The target was MsrA from Geobacter metallireducens, a peptide methionine sulfoxide reductase, which repairs oxidized methionine in proteins. The site lay mostly on its surface loops.

Target sequence: MDETPELEKATFGAGCFWHVEAEFRRVSGVVATHAGYMGGWKDHPTYEEVCSKETGHAEVVEVVYDPARVSYDELLRIFWTIHDPTQLNRQGPDIGTNYRSVIFFHTPEQEQAARLSMEKEGGSGRYSRPIVTEIASASAFWWAEEYHQQYLEKRGGGSCNW

Starting minibinder, 89 residues: GLEEEKMRILNRLIEDAKIYIVTIKEYLANPEGDKFHSLEDYKFFLRNWVKHSKREARKLKRKFPDVDLTEYNRLMKEFEALLEELEAR

In silico complex, binder last:
Amino acid sequence: MDETPELEKATFGAGCFWHVEAEFRRVSGVVATHAGYMGGWKDHPTYEEVCSKETGHAEVVEVVYDPARVSYDELLRIFWTIHDPTQLNRQGPDIGTNYRSVIFFHTPEQEQAARLSMEKEGGSGRYSRPIVTEIASASAFWWAEEYHQQYLEKRGGGSCNW
Amino acid sequence: GLEEEKMRILNRLIEDAKIYIVTIKEYLANPEGDKFHSLEDYKFFLRNWVKHSKREARKLKRKFPDVDLTEYNRLMKEFEALLEELEAR
């Protein structure tokens, strides 16, 4: 008999994954996070290969959460608050398709929730430009190198750095 | 072919430079418009991008000695002047 809670995964790209991971780790009900790459064609990519912008990968954070404690809709709400979703293929000084705003859904239910959330956010009046977030089916998650994992937490906080 | 590869890389360098010029101008005009990144973030990332871009341009010139870098060099001169303004803050 499995006595552990049934956990779910959500995967988001919103610029540099150091910042994105730090934000999601503050959320009650998130039990683990992993920094990585998703959405491109190259298997087993290195950080340097992803930064070349030729692999098609985004920097993403895989969020492992307990759905009894935090909903996917709440994770989406957090997602919209932590970055500017109107910047195509960039986040501030981080320019490139690897920094794109993206939601990778793992289930049809997540796809529906993500699309409704984006429509609601776009109609909020908060943005002067259209939301450009990509919504795509999740694919293989490639772990980023260990020193990228929980980068800001390990250093006591701070801005994303090269 | 080889001509297509040369032009693809050159066009990417030029387009990236244009985007970076817009980005740094936007920040200089309104630093508070980016609630997610600090002045130090901008300095750090933009310095590193210049180094990366120039490295890629040198690689392109070595592989394709006939490549015309005139437009790229013009854009980079403009960007570096803006970066110097940012550094002074």

On binder helix 1, I19, Y20 and T23 lay against target I95, while R8 and E26 formed salt bridges with target E54 and R90, respectively. The following loop placed F36 against target I82, H83 and D84, and helix 2 covered target P93 and W162. All structures and changes in binding described here were computed, not measured.

Each round edited the parent sequence, meaning the best design so far. Residues belong to the binder unless marked as the target's.

## Round 1: R12Q and D34H

With R12Q and D34H in place, predicted binding was far worse. R12, on helix 1, had made no steady contact, and loop residue D34 had only grazed target G92 and P93. The variant could not be placed reliably, a result those sparse contacts did not explain.

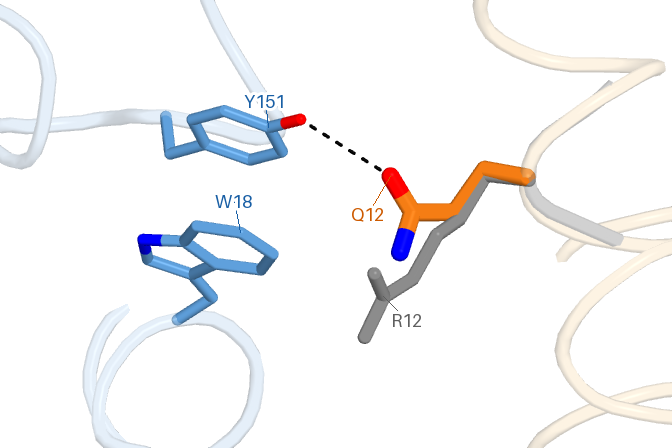
R12Q near target W18 and Y151, with the old binder overlaid on the new pose; the old side chain is gray, the new one orange and target residues blue. Only one of the repeated predictions is pictured each time, with dashes for its possible hydrogen bonds; the text goes by what most predictions agree on, which may be fewer bonds.

## Round 2: T23W, Y42L and L46M

For T23W, Y42L and L46M, the computed verdict was a large loss. T23 had hydrogen-bonded to target R90, while on helix 2, Y42 had covered target G92 and P93 and L46 had brushed that proline. No dependable pose remained, perhaps because tryptophan crowded helix 1 or leucine could not replace the flat tyrosine ring.

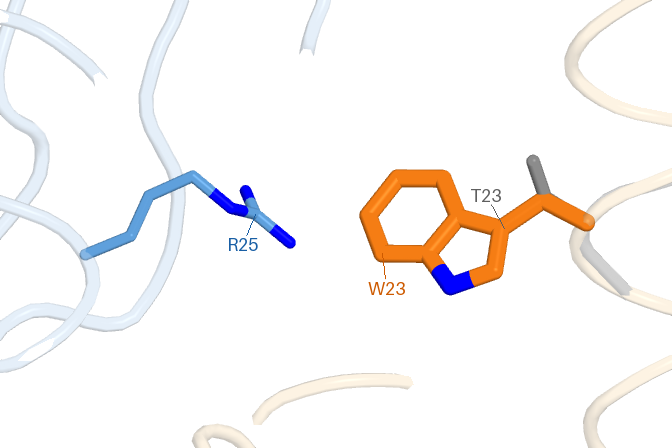
T23W near target R25, with the old binder overlaid on the new pose.

## Round 3: F44S and F45V

In short, F44S and F45V gave much better predicted binding, and the variant became the parent sequence. Both helix 2 rings had contacted target N161 and W162, with F45 also reaching target P93, D94 and C160. S44 had no steady partner and V45 kept only the proline. H52 gained target W162, while T23 lost its hydrogen bond. Smaller side chains may have let the helix seat more comfortably.

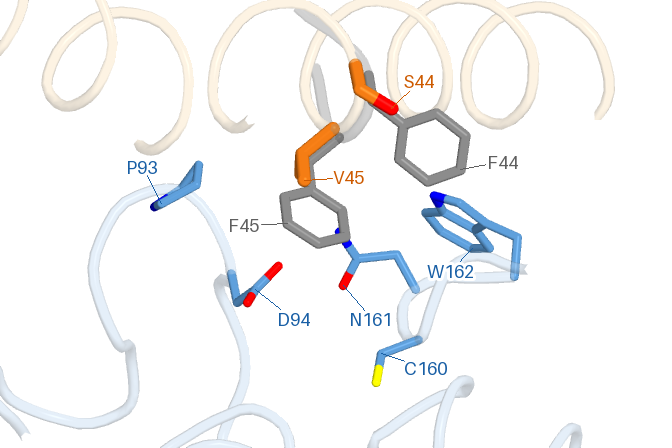
F45V and F44S with target P93, D94, C160, N161 and W162.

## Round 4: T23H and W49I

Relative to the parent sequence, T23H with W49I was predicted to bind far worse. H23 retained the packing on target R90 and I95 and added a hydrogen bond to that arginine. On helix 2, however, I49 only skimmed target W162, where W49 had rested, and H52 lost the same partner. The lost packing, or the bulk of H23, may have outweighed the new bond.

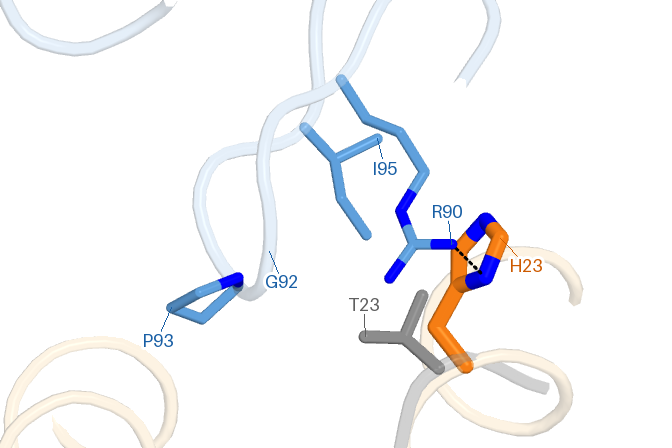
T23H with target R90, G92, P93 and I95.

## Round 5: I19D, Y20H and S44F

I19D, Y20H and S44F moved predicted binding upward, and all were carried forward. H20 stayed against target I95, while D19 largely withdrew from it. L46 gained target P93 and W49 lost target W162, an exchange that did not clearly explain the gain. The restored F44 made no steady contact, suggesting that F45V had mattered more in round 3.

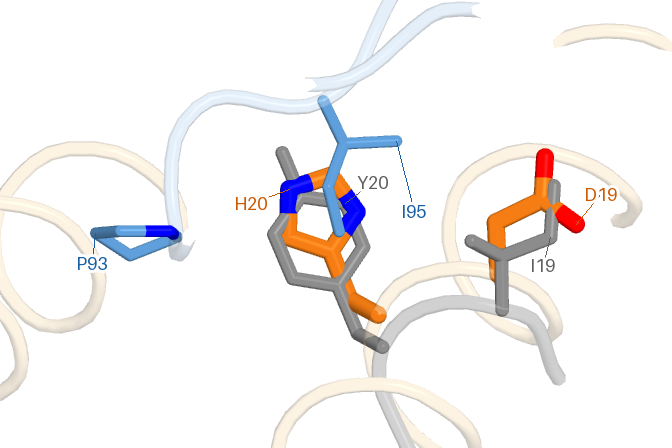
Y20H and I19D with target P93 and I95.

## Round 6: D41A, V45A and H52R

With D41A, V45A and H52R on helix 2, modelled binding was about the same, so the parent sequence stood. D41 had grazed target P93, whereas A41 met target W162; A45 kept the proline contact. R52 reached target C51 but brought its positive charge near target K53, possibly offsetting gains such as a salt bridge from D16 to that lysine.

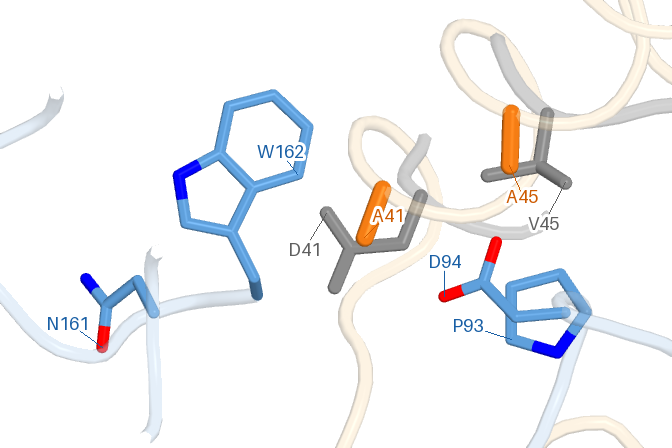
V45A and D41A with target P93, D94, N161 and W162.

## Round 7: T23W and D41I

The prediction for T23W with D41I was a large loss. W23 still lay against target R90 and I95, and I41 reached target C160, so the contacts offered no clear cause. Together with rounds 2 and 4, the result suggested limited room at position 23.

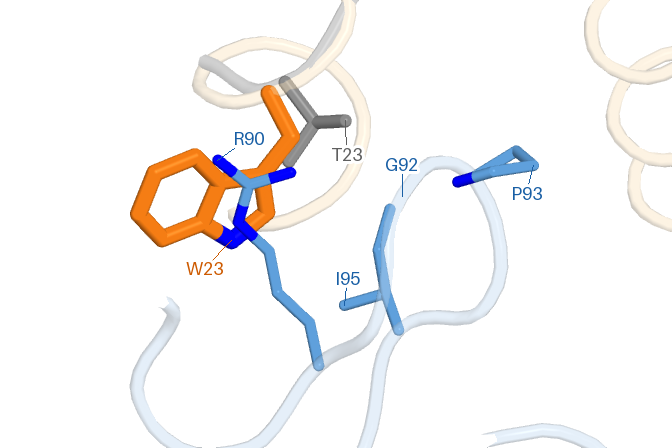
T23W with target R90, G92, P93 and I95.

## Round 8: T23V, N30D and V45A

T23V, N30D and V45A amounted to little predicted change and were not retained. Valine, similar in shape to threonine, preserved the contacts with target R90 and I95. A45 still met target P93, and loop position 30 had no lasting contact in either form.

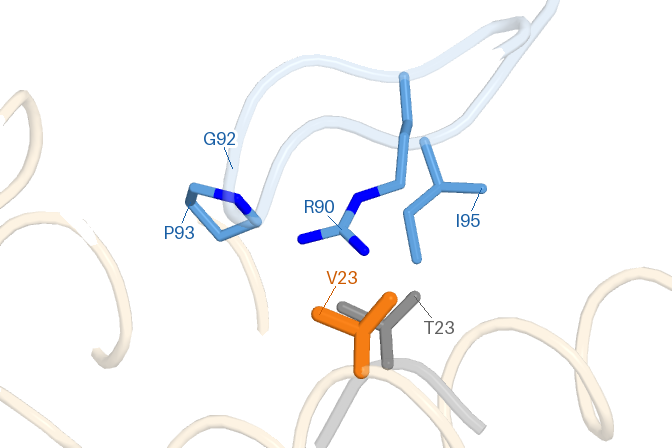
T23V with target R90, G92, P93 and I95.

## Round 9: E26W and H37A

Compared with the parent sequence, E26W with H37A was expected to bind worse. W26 traded the salt bridge to target R90 for glancing contacts. In the loop, H37 had lain along target Q91, G92 and P93, a stretch that alanine hardly reached. Either loss could have accounted for the decline.

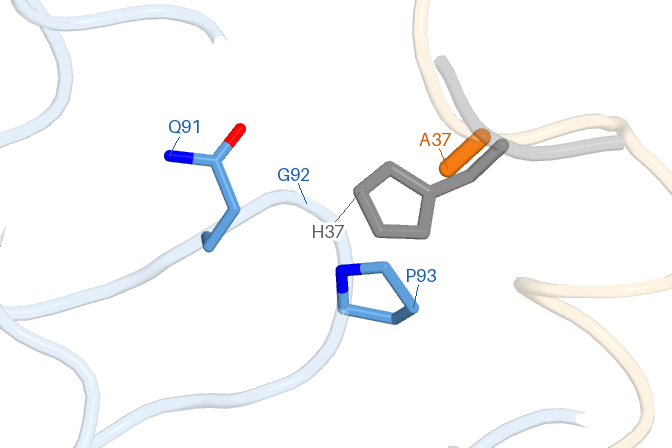
H37A with target Q91, G92 and P93.

## Round 10: H20L, T23Q and F36K

H20L, T23Q and F36K sent predicted binding sharply downward, leaving no trustworthy pose. H20 and T23 had shared target I95, and F36 had spanned target T81 through D84. A flexible, charged lysine was plausibly a poor substitute for that ring, although the longer side chain at position 23 was also suspect.

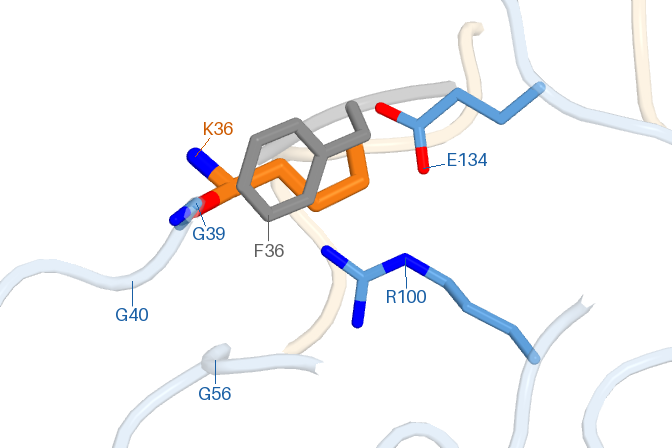
F36K near target G39, G40, G56, R100 and E134, with the old binder overlaid on the new pose.

## Round 11: H20R, T23V and L46Y

With H20R, T23V and L46Y in place, predicted binding was about level, and the parent sequence was kept. All three positions held their packing, and R20 and Y46 added hydrogen bonds to the backbone of target I95 and P93, respectively. R20 also approached target K53, where repulsion may have cancelled the benefit.

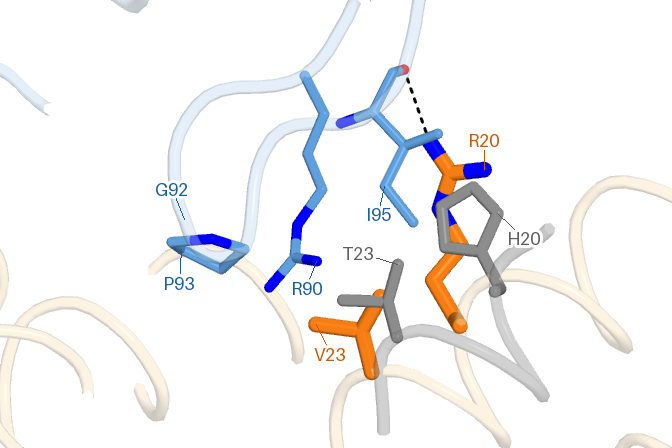
T23V and H20R with target R90, G92, P93 and I95.

## Round 12: R12Y, Y42I and V45Y

For R12Y, Y42I and V45Y, the computed verdict was a heavy loss, with no reliable placement. In the parent sequence, R12 formed a salt bridge with target E54, and Y42 and V45 shared target P93. Losing the charge, removing the ring at 42 or returning bulk to 45 could each have contributed.

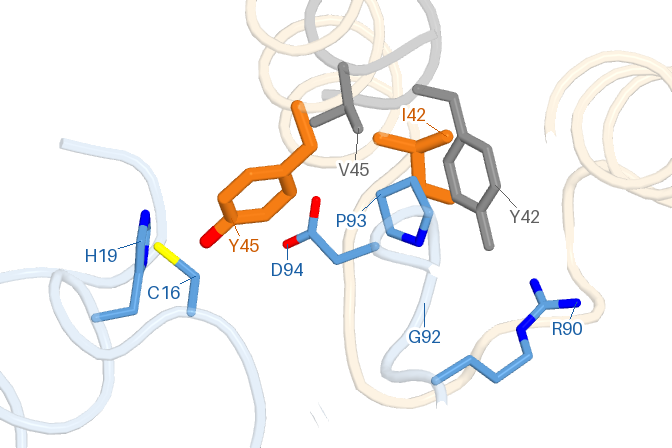
V45Y and Y42I with target C16, H19, R90, G92, P93 and D94.

## Round 13: T23V, D41A and L46F

In brief, T23V, D41A and L46F gave better predicted binding and entered the parent sequence. V23 held target R90 and I95, A41 gained target W162, and F46 took over leucine's contact with target P93. D16 also paired with target K53. The new side chains plausibly suited these nonpolar contacts, as aromatic rings often stack well on proline. T23V and D41A had each appeared in neutral rounds, but no variant isolated L46F.

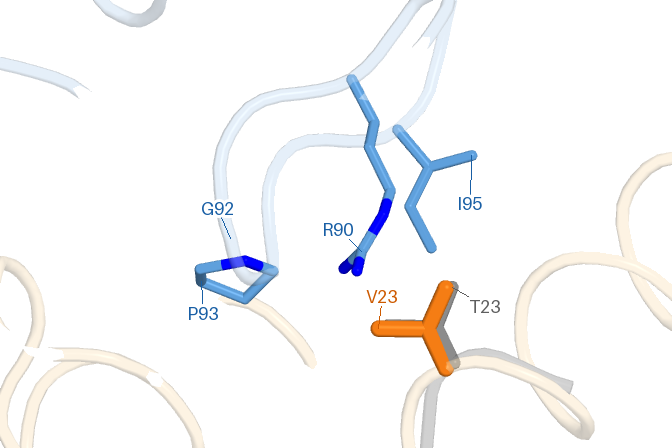
T23V with target R90, G92, P93 and I95.

## Round 14: V45A and F46Y

Against the new parent sequence, V45A with F46Y was predicted to bind worse. Both positions still touched target P93, but A45 lacked the contact valine now made with target W162, and F36 lost target T81. Alanine and tyrosine had each been tolerated here in other combinations, so their cost may have depended on the surrounding residues.

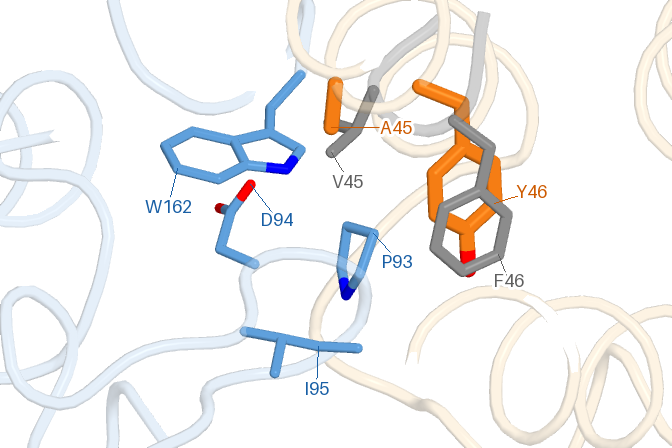
V45A and F46Y with target P93, D94, I95 and W162.

## Round 15: H20T and V45K

H20T and V45K shifted modelled binding downward. T20 still met target I95, and K45 kept valine's partners while adding a salt bridge to target D94. R8, however, lost its bridge to target E54. The new ion pair may not have repaid the cost of placing a charge between nonpolar rings.

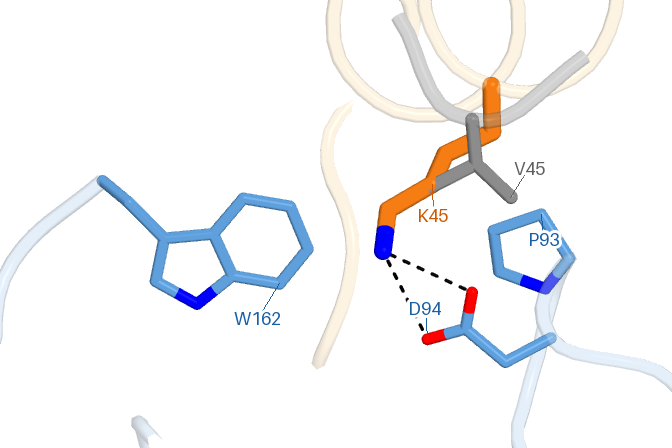
V45K with target P93, D94 and W162.

## Round 16: R12K, S38L and F46M

With R12K, S38L and F46M, expected binding was far worse and the pose became uncertain. R12 had paired with target E54, loop residue S38 had hydrogen-bonded to the backbone of target N161, and F46 had covered target P93. Lysine preserved the charge, so arginine's shape, the serine hydroxyl or the aromatic ring may have been what was missed.

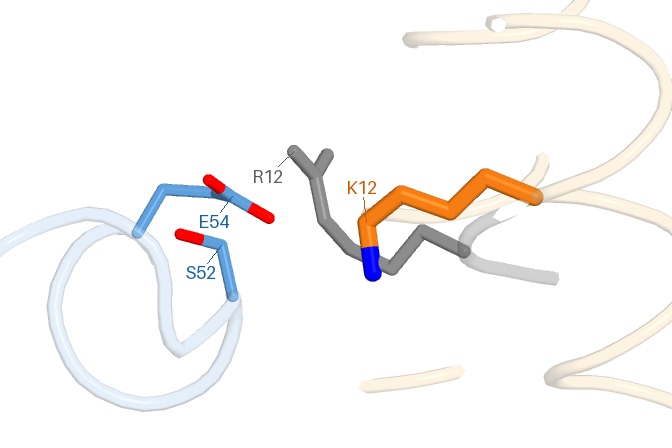
R12K with target S52 and E54.

## The resulting design

The best design came from round 13 and differed from the start by I19D, Y20H, T23V, D41A, F45V and L46F. It was predicted to bind far better than the start, with a confidently modelled interface.

Final sequence: GLEEEKMRILNRLIEDAKDHIVVIKEYLANPEGDKFHSLEAYKFVFRNWVKHSKREARKLKRKFPDVDLTEYNRLMKEFEALLEELEAR

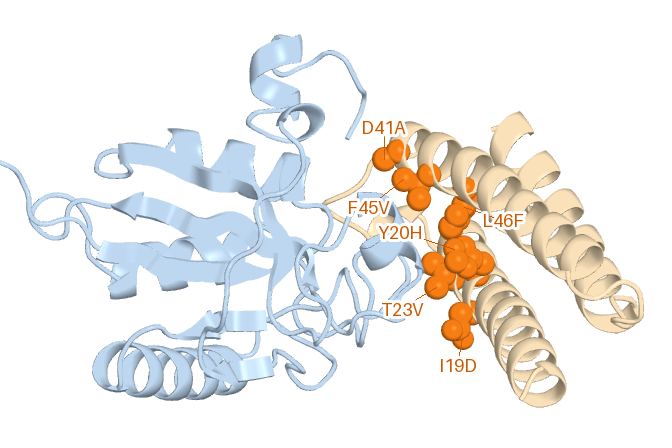
The final complex, with the target pale blue, the binder pale orange and side chains that differ from the start as orange spheres.

The predictions favored a helix 2 face combining aromatic Y42 and F46 against target P93 with compact, nonpolar A41 and V45 against target W162. On helix 1, they favored a small branched residue at 23, beside target R90 and I95, and retained charged partners for the target's side chains: R8 and R12 for target E54, D16 for target K53, and E26 for target R90. The preferred loop kept the rings of F36 and H37 and the hydrogen bond of S38.

Predicted binding fell in variants that enlarged position 23, put tyrosine or lysine at 45 or methionine at 46, or replaced R12 or Y42, although each such edit had companions. Overall, the predictions favored side chains sized to their space over those that merely added contacts.